The target was a stress-response A/B barrel domain-containing protein: MGEFKHLVIVKFKEDVVVEDILKDLEKMVAEIDSVKSFEWGQDLESPEMLRQGFTHAFLTTFDKKEDYTVFVGHPKHQEFSATFSTVLEKIVLLDFPATLVKPPPKAPAEEPPATLNDQK

The starting binder was a nanobody: EVQLVESGGGLVQPGGSLRLSCAASGFTFSDYIMSWVRQAPGKGLEWIGRIIDPNIINYNPSLKSLVTISRDNSKNTLYLQMNSLRAEDTATYYCARNRPGDLRELAGLDIWGQGTTVTVSS

The predicted pose of the binder on its target:
């Protein structure tokens, strides 16, 4: 069973201080242990007709759907979502179990431990 | 066909309370954000608020202490509770459906009811 993904794509309202919203979002995510990872980005230069005005994407990854359910029900998420919903012009939301087709290269099993004098 | 029908308007004295209802039909009510909007005589539209789900409700900051929005998805009904009503709350009150994915307060509303009139007067 693959990871579960929560993908959010938005356009913010004009006059929103997006930097402050992003700080609040990062804080909320950091406070919720069921999140495996979180990343976001701003669109670089996609063609407008394909981008359709959306500007930012947010991807939250969970080990399983049950962890996503904990996230959505978490009081910190609910508090943030109430504020976040007021600063958006439009939104797309996709929640899905991930199908991993090309896995990342596997890291070496471990690095041999070095002595403390050699450690960097 | 998609329809929204407001009810519960009428004459109420200052300081009184009133609950408006909006009956929805022709679409899957629970799939949509729903909004309330009002228009006082001779004035423009004033967005009151919307309910995204039972735990996420956005209000016009100037009205948030006066109103409560709720919904009953099993009855396909949206509600607006108004308390401590004043003469300035006299208006036609509209229920409206948000277009999917569009969070603009007024411009994002695609289906409107006919409105119900509330008159606050002695």

The site included the target's helix residues A82, S85 and T86, strand residues E89 and I91, and loop residues K13 and L88. The binder's CDR2 met the helix through R50 and N58. In CDR3, G101 and L103 formed backbone hydrogen bonds with the strand, and E105 made a salt bridge with target K13.

Numbering runs sequentially along each chain, without an antibody scheme. All structures and binding outcomes here were computed rather than measured.

## Mutant 1: L103N

The predicted verdict on L103N was greatly reduced binding relative to the starting design. Leucine had nestled against target L88 and I91 while its backbone bonded to E89. Asparagine kept these contacts and added a hydrogen bond to the target's S85 backbone, which probably could not repay the cost of burying a polar amide.

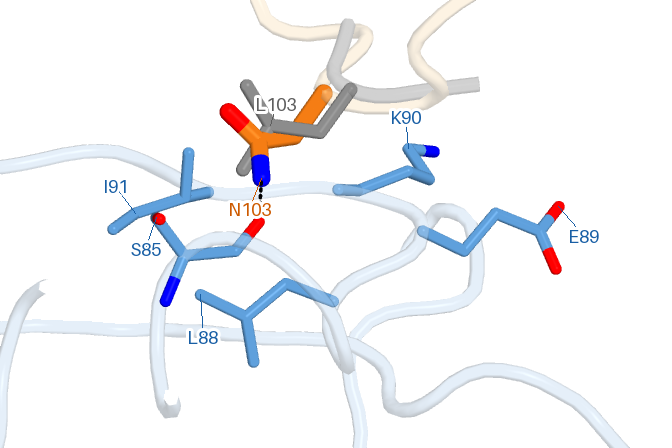
L103N is shown with target S85 and L88 to I91, with the old side chain gray, the new one orange and target residues blue. Each close-up shows one of several predicted models, with close polar atoms joined by dashes; the discussion ignores those that don't recur across predictions.

## Mutant 2: L103H

L103H was evaluated for binding, and the computed call was strongly unfavorable. No reliable pose emerged, so its contacts could not be read. A rigid, polar ring may be a poor substitute for leucine against target L88 and I91.

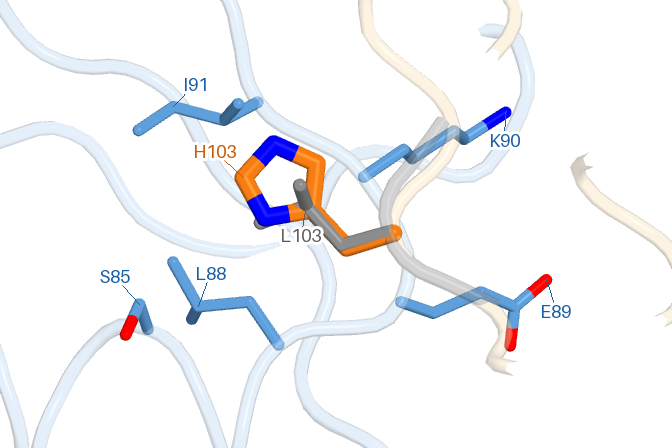
L103H is overlaid on the earlier pose, beside target S85 and L88 to I91.

## Mutant 3: N55F

The prediction was that N55F strengthened binding. The CDR2 asparagine had made no consistent target contact, whereas phenylalanine grazed Q78 in a target helix. The larger, nonpolar ring may have covered a little extra surface. This mutant became the current lead, and F55 was carried forward.

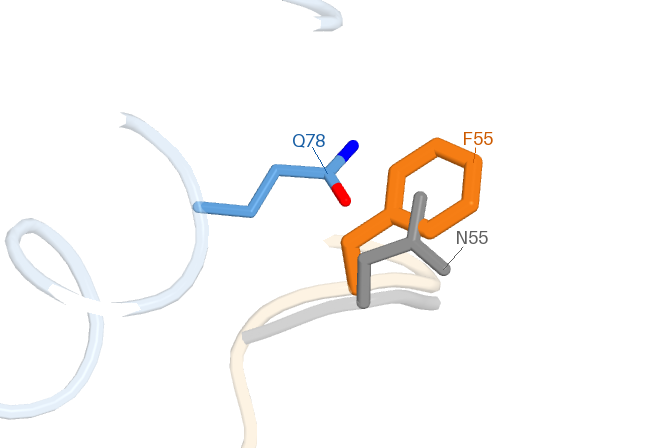
N55F is shown beside target Q78.

## Mutant 4: D102P

With D102P, the binder was expected to hold the target far less avidly than the current lead did. The CDR3 aspartate had only brushed target E89 and K90, and the mutant could not be placed with confidence. Proline restricts the backbone and may have distorted the stretch where binder G101 and L103 paired with the target strand.

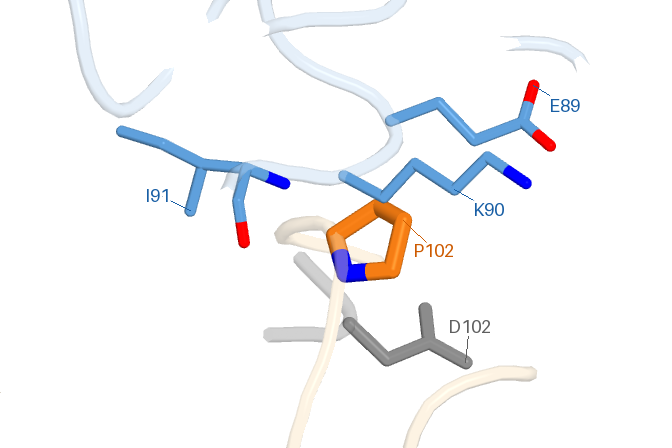
D102P is overlaid on the earlier pose, beside target E89, K90 and I91.

## Mutant 5: F55G

For F55G, predicted binding went down. Removing the ring erased the light contact with target Q78, and glycine may also have loosened CDR2. Like asparagine before it, glycine found no steady partner, so the current lead kept F55.

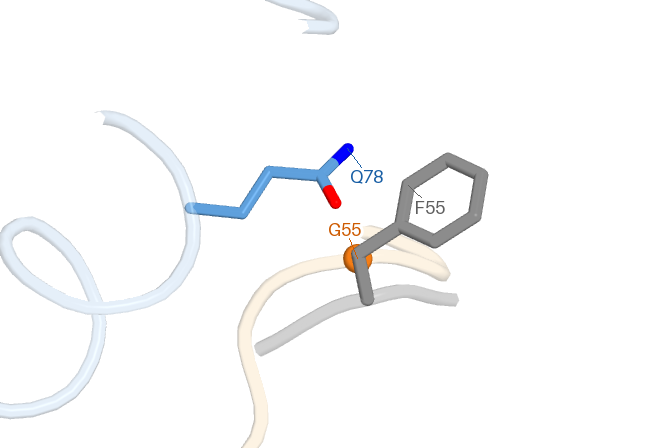
F55G is shown beside target Q78.

## Mutant 6: D102N

When D102N was modeled, the complex was destabilized. Asparagine still skimmed target E89 but lost aspartate's faint contact with K90. The two side chains are similar in shape, so the missing negative charge near that lysine may have mattered, although such light contacts offered little evidence.

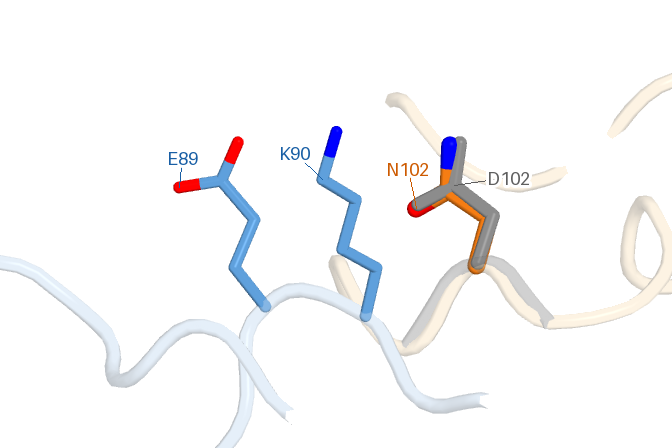
D102N is shown with target E89 and K90.

## Mutant 7: L103V

The computed verdict on L103V was sharply reduced binding. Valine retained the backbone bond to target E89 and lay against L88 and E89, but lost leucine's contact with I91. Being hydrophobic was apparently not enough, as the shorter side chain seemed to lack the reach.

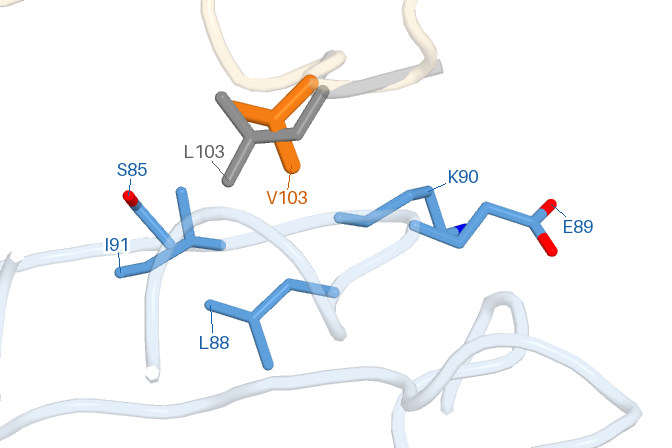
L103V is shown with target S85 and L88 to I91.

## Mutant 8: I56S

I56S was assessed as highly unfavorable for predicted binding. This CDR2 isoleucine had rested against S81 on the target helix, and serine made no lasting contact. The small, polar replacement probably left that patch uncovered.

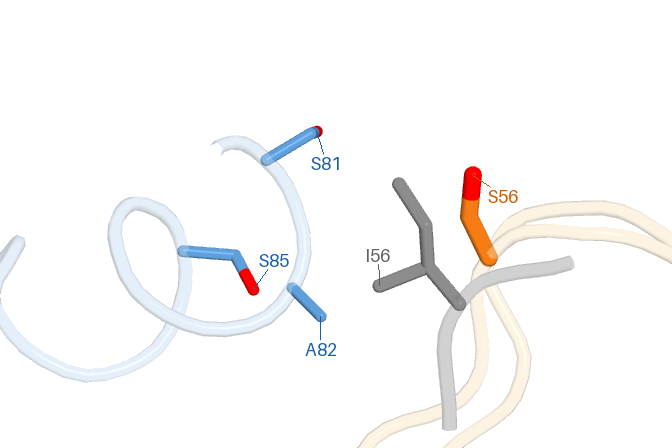
I56S is shown with target S81, A82 and S85.

## Mutant 9: I56Y

The expectation from modeling was that I56Y greatly weakened binding. Tyrosine lay against target S81 just as isoleucine had, so the contacts did not explain the loss. A long, flat aromatic side chain may fit here less comfortably than a compact, branched one.

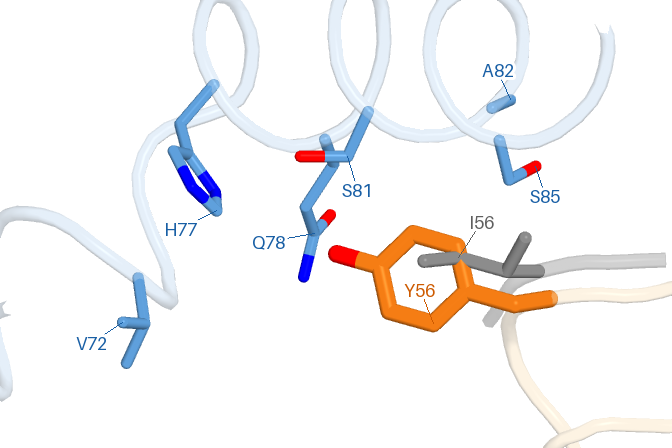
I56Y is shown with target V72, H77, Q78, S81, A82 and S85.

## Mutant 10: N58T

With N58T, the binder was predicted to bind much less tightly. The CDR2 asparagine had hydrogen-bonded to target S85 and the A82 backbone while leaning on T86. Threonine preserved the S85 and T86 contacts but lost the A82 bond, probably for lack of reach. New packing between binder I56 and target A82 evidently did not compensate.

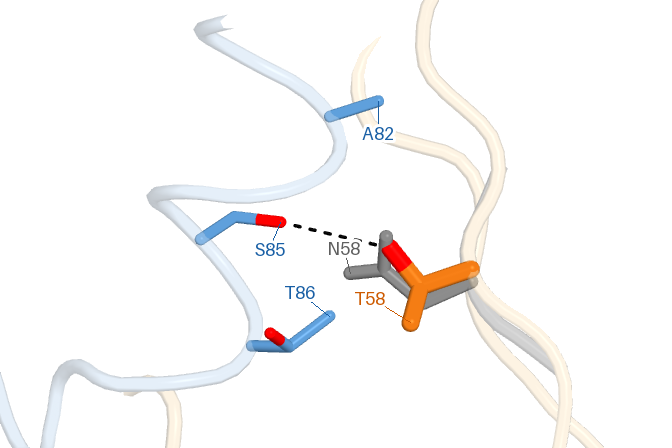
N58T is shown with target A82, S85 and T86.

## Mutant 11: N58Q

For N58Q, computed binding fell steeply, and no dependable pose was found. Glutamine carries the same amide as asparagine on a chain one carbon longer. Together with N58T, this suggested that bonding to both target A82 and S85 required precise placement of the amide.

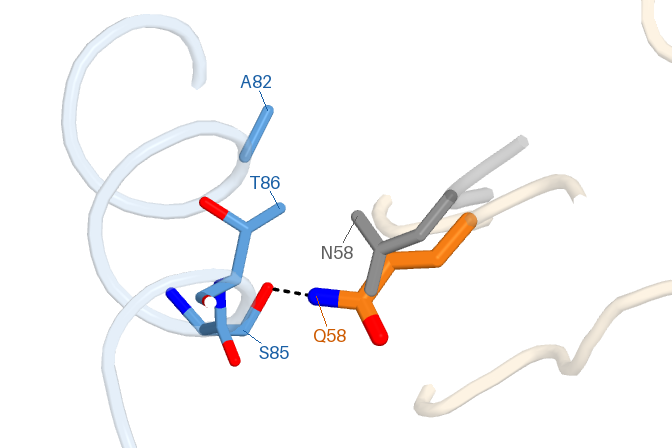
N58Q is overlaid on the earlier pose, beside target A82, S85 and T86.

## Mutant 12: E105R

When E105R was modeled, the complex was severely destabilized. The CDR3 salt bridge to target K13 gave way to a positive charge beside that lysine, making repulsion a likely cause. Binder N58 also lost its bond to the target's A82 backbone, so the disturbance appeared to spread to CDR2.

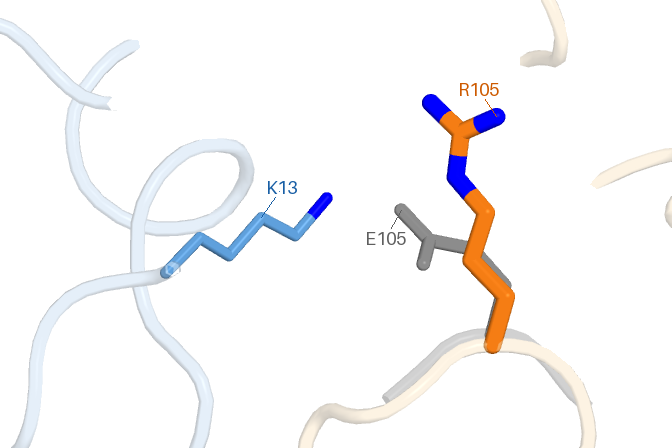
E105R is shown beside target K13.

## Mutant 13: E105Q

The predicted verdict on E105Q was reduced binding. Glutamine kept roughly the shape of glutamate without its charge, and the salt bridge to target K13 dwindled to a glancing contact. The loss was milder than with arginine, consistent with removing an attraction without adding a repulsion.

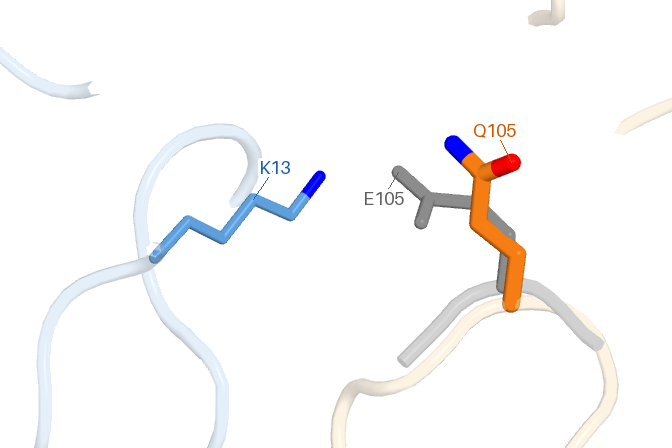
E105Q is shown beside target K13.

## Mutant 14: E105W

E105W was evaluated, and the computed call on binding was unfavorable. Tryptophan only grazed target K13, where glutamate had formed an ion pair. Aromatic bulk seemed unable to replace the negative charge, and the current lead retained E105.

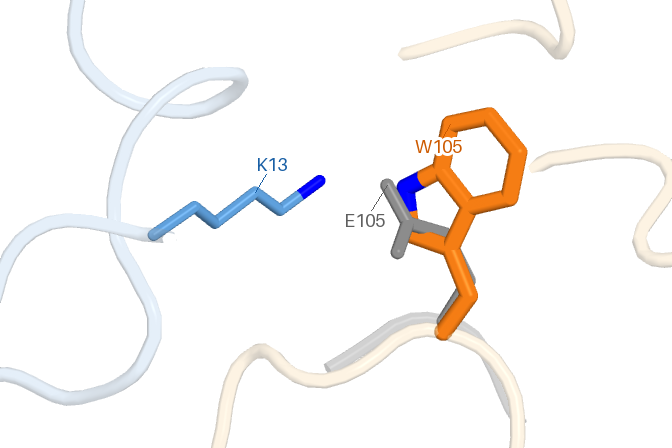
E105W is shown beside target K13.

## Mutant 15: D102Y

The prediction was that D102Y left binding about unchanged. Tyrosine settled against target K90, which aspartate had merely brushed, and binder R104 gained a salt bridge with target E89. These gains may have offset the lost charge in a way asparagine could not. The mutation was not carried forward.

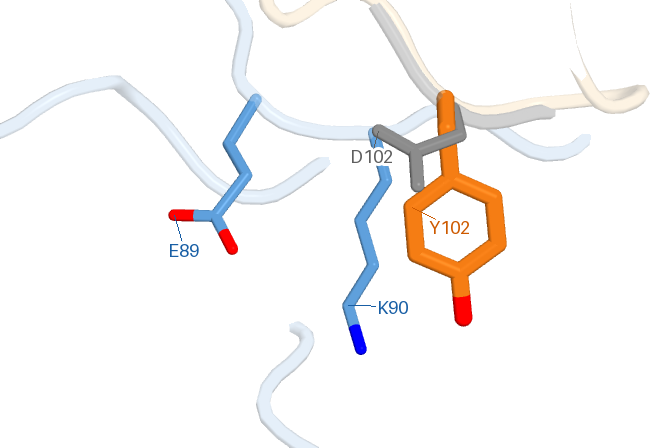
D102Y is shown with target E89 and K90.

## Mutant 16: L103M

With L103M, the binder was expected to bind more avidly than the current lead. Methionine kept leucine's packing against target L88 and I91 and the backbone bond to E89, while also settling against S85, E89 and K90. Its long, flexible, nonpolar side chain probably followed this surface more closely. The mutation was kept alongside N55F.

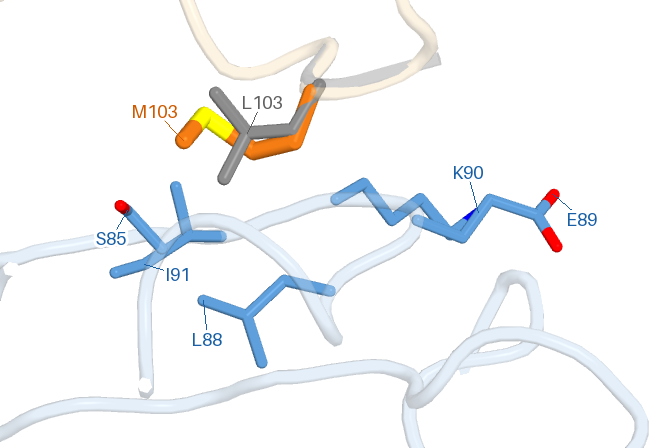
L103M is shown with target S85 and L88 to I91.

## The resulting design

The best design overall carried N55F and L103M, and had a confidently modeled interface and better predicted binding than the start: EVQLVESGGGLVQPGGSLRLSCAASGFTFSDYIMSWVRQAPGKGLEWIGRIIDPFIINYNPSLKSLVTISRDNSKNTLYLQMNSLRAEDTATYYCARNRPGDMRELAGLDIWGQGTTVTVSS

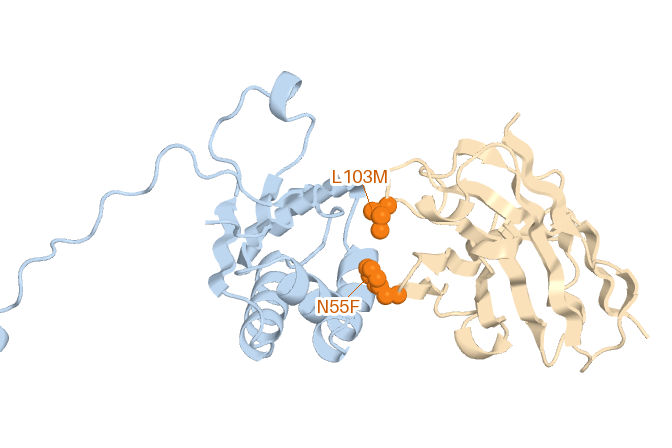
The final complex is shown with the target pale blue, the binder pale orange and the N55F and L103M side chains as orange spheres.

Along the target strand, the predictions favored a CDR3 that paired its backbone with target I91 and E89 through binder positions 101 and 103. Position 103 called for a nonpolar side chain with reach: methionine did best, followed by leucine, while valine, asparagine and histidine fared far worse. Position 102 accepted aspartate or tyrosine, and position 105 was best served by a negatively charged glutamate facing target K13.

Along the helix, the predictions favored binder F55 reaching target Q78, the compact hydrophobic I56 against target S81, and the short amide of N58 linking target A82 and S85. Binder R50 and R104 also contacted the target, but were never varied. The changes to avoid, by these predictions, were proline or asparagine at 102, a neutral or especially a positive residue at 105, loss of the ring at 55, and changes of size or shape at 56 and 58.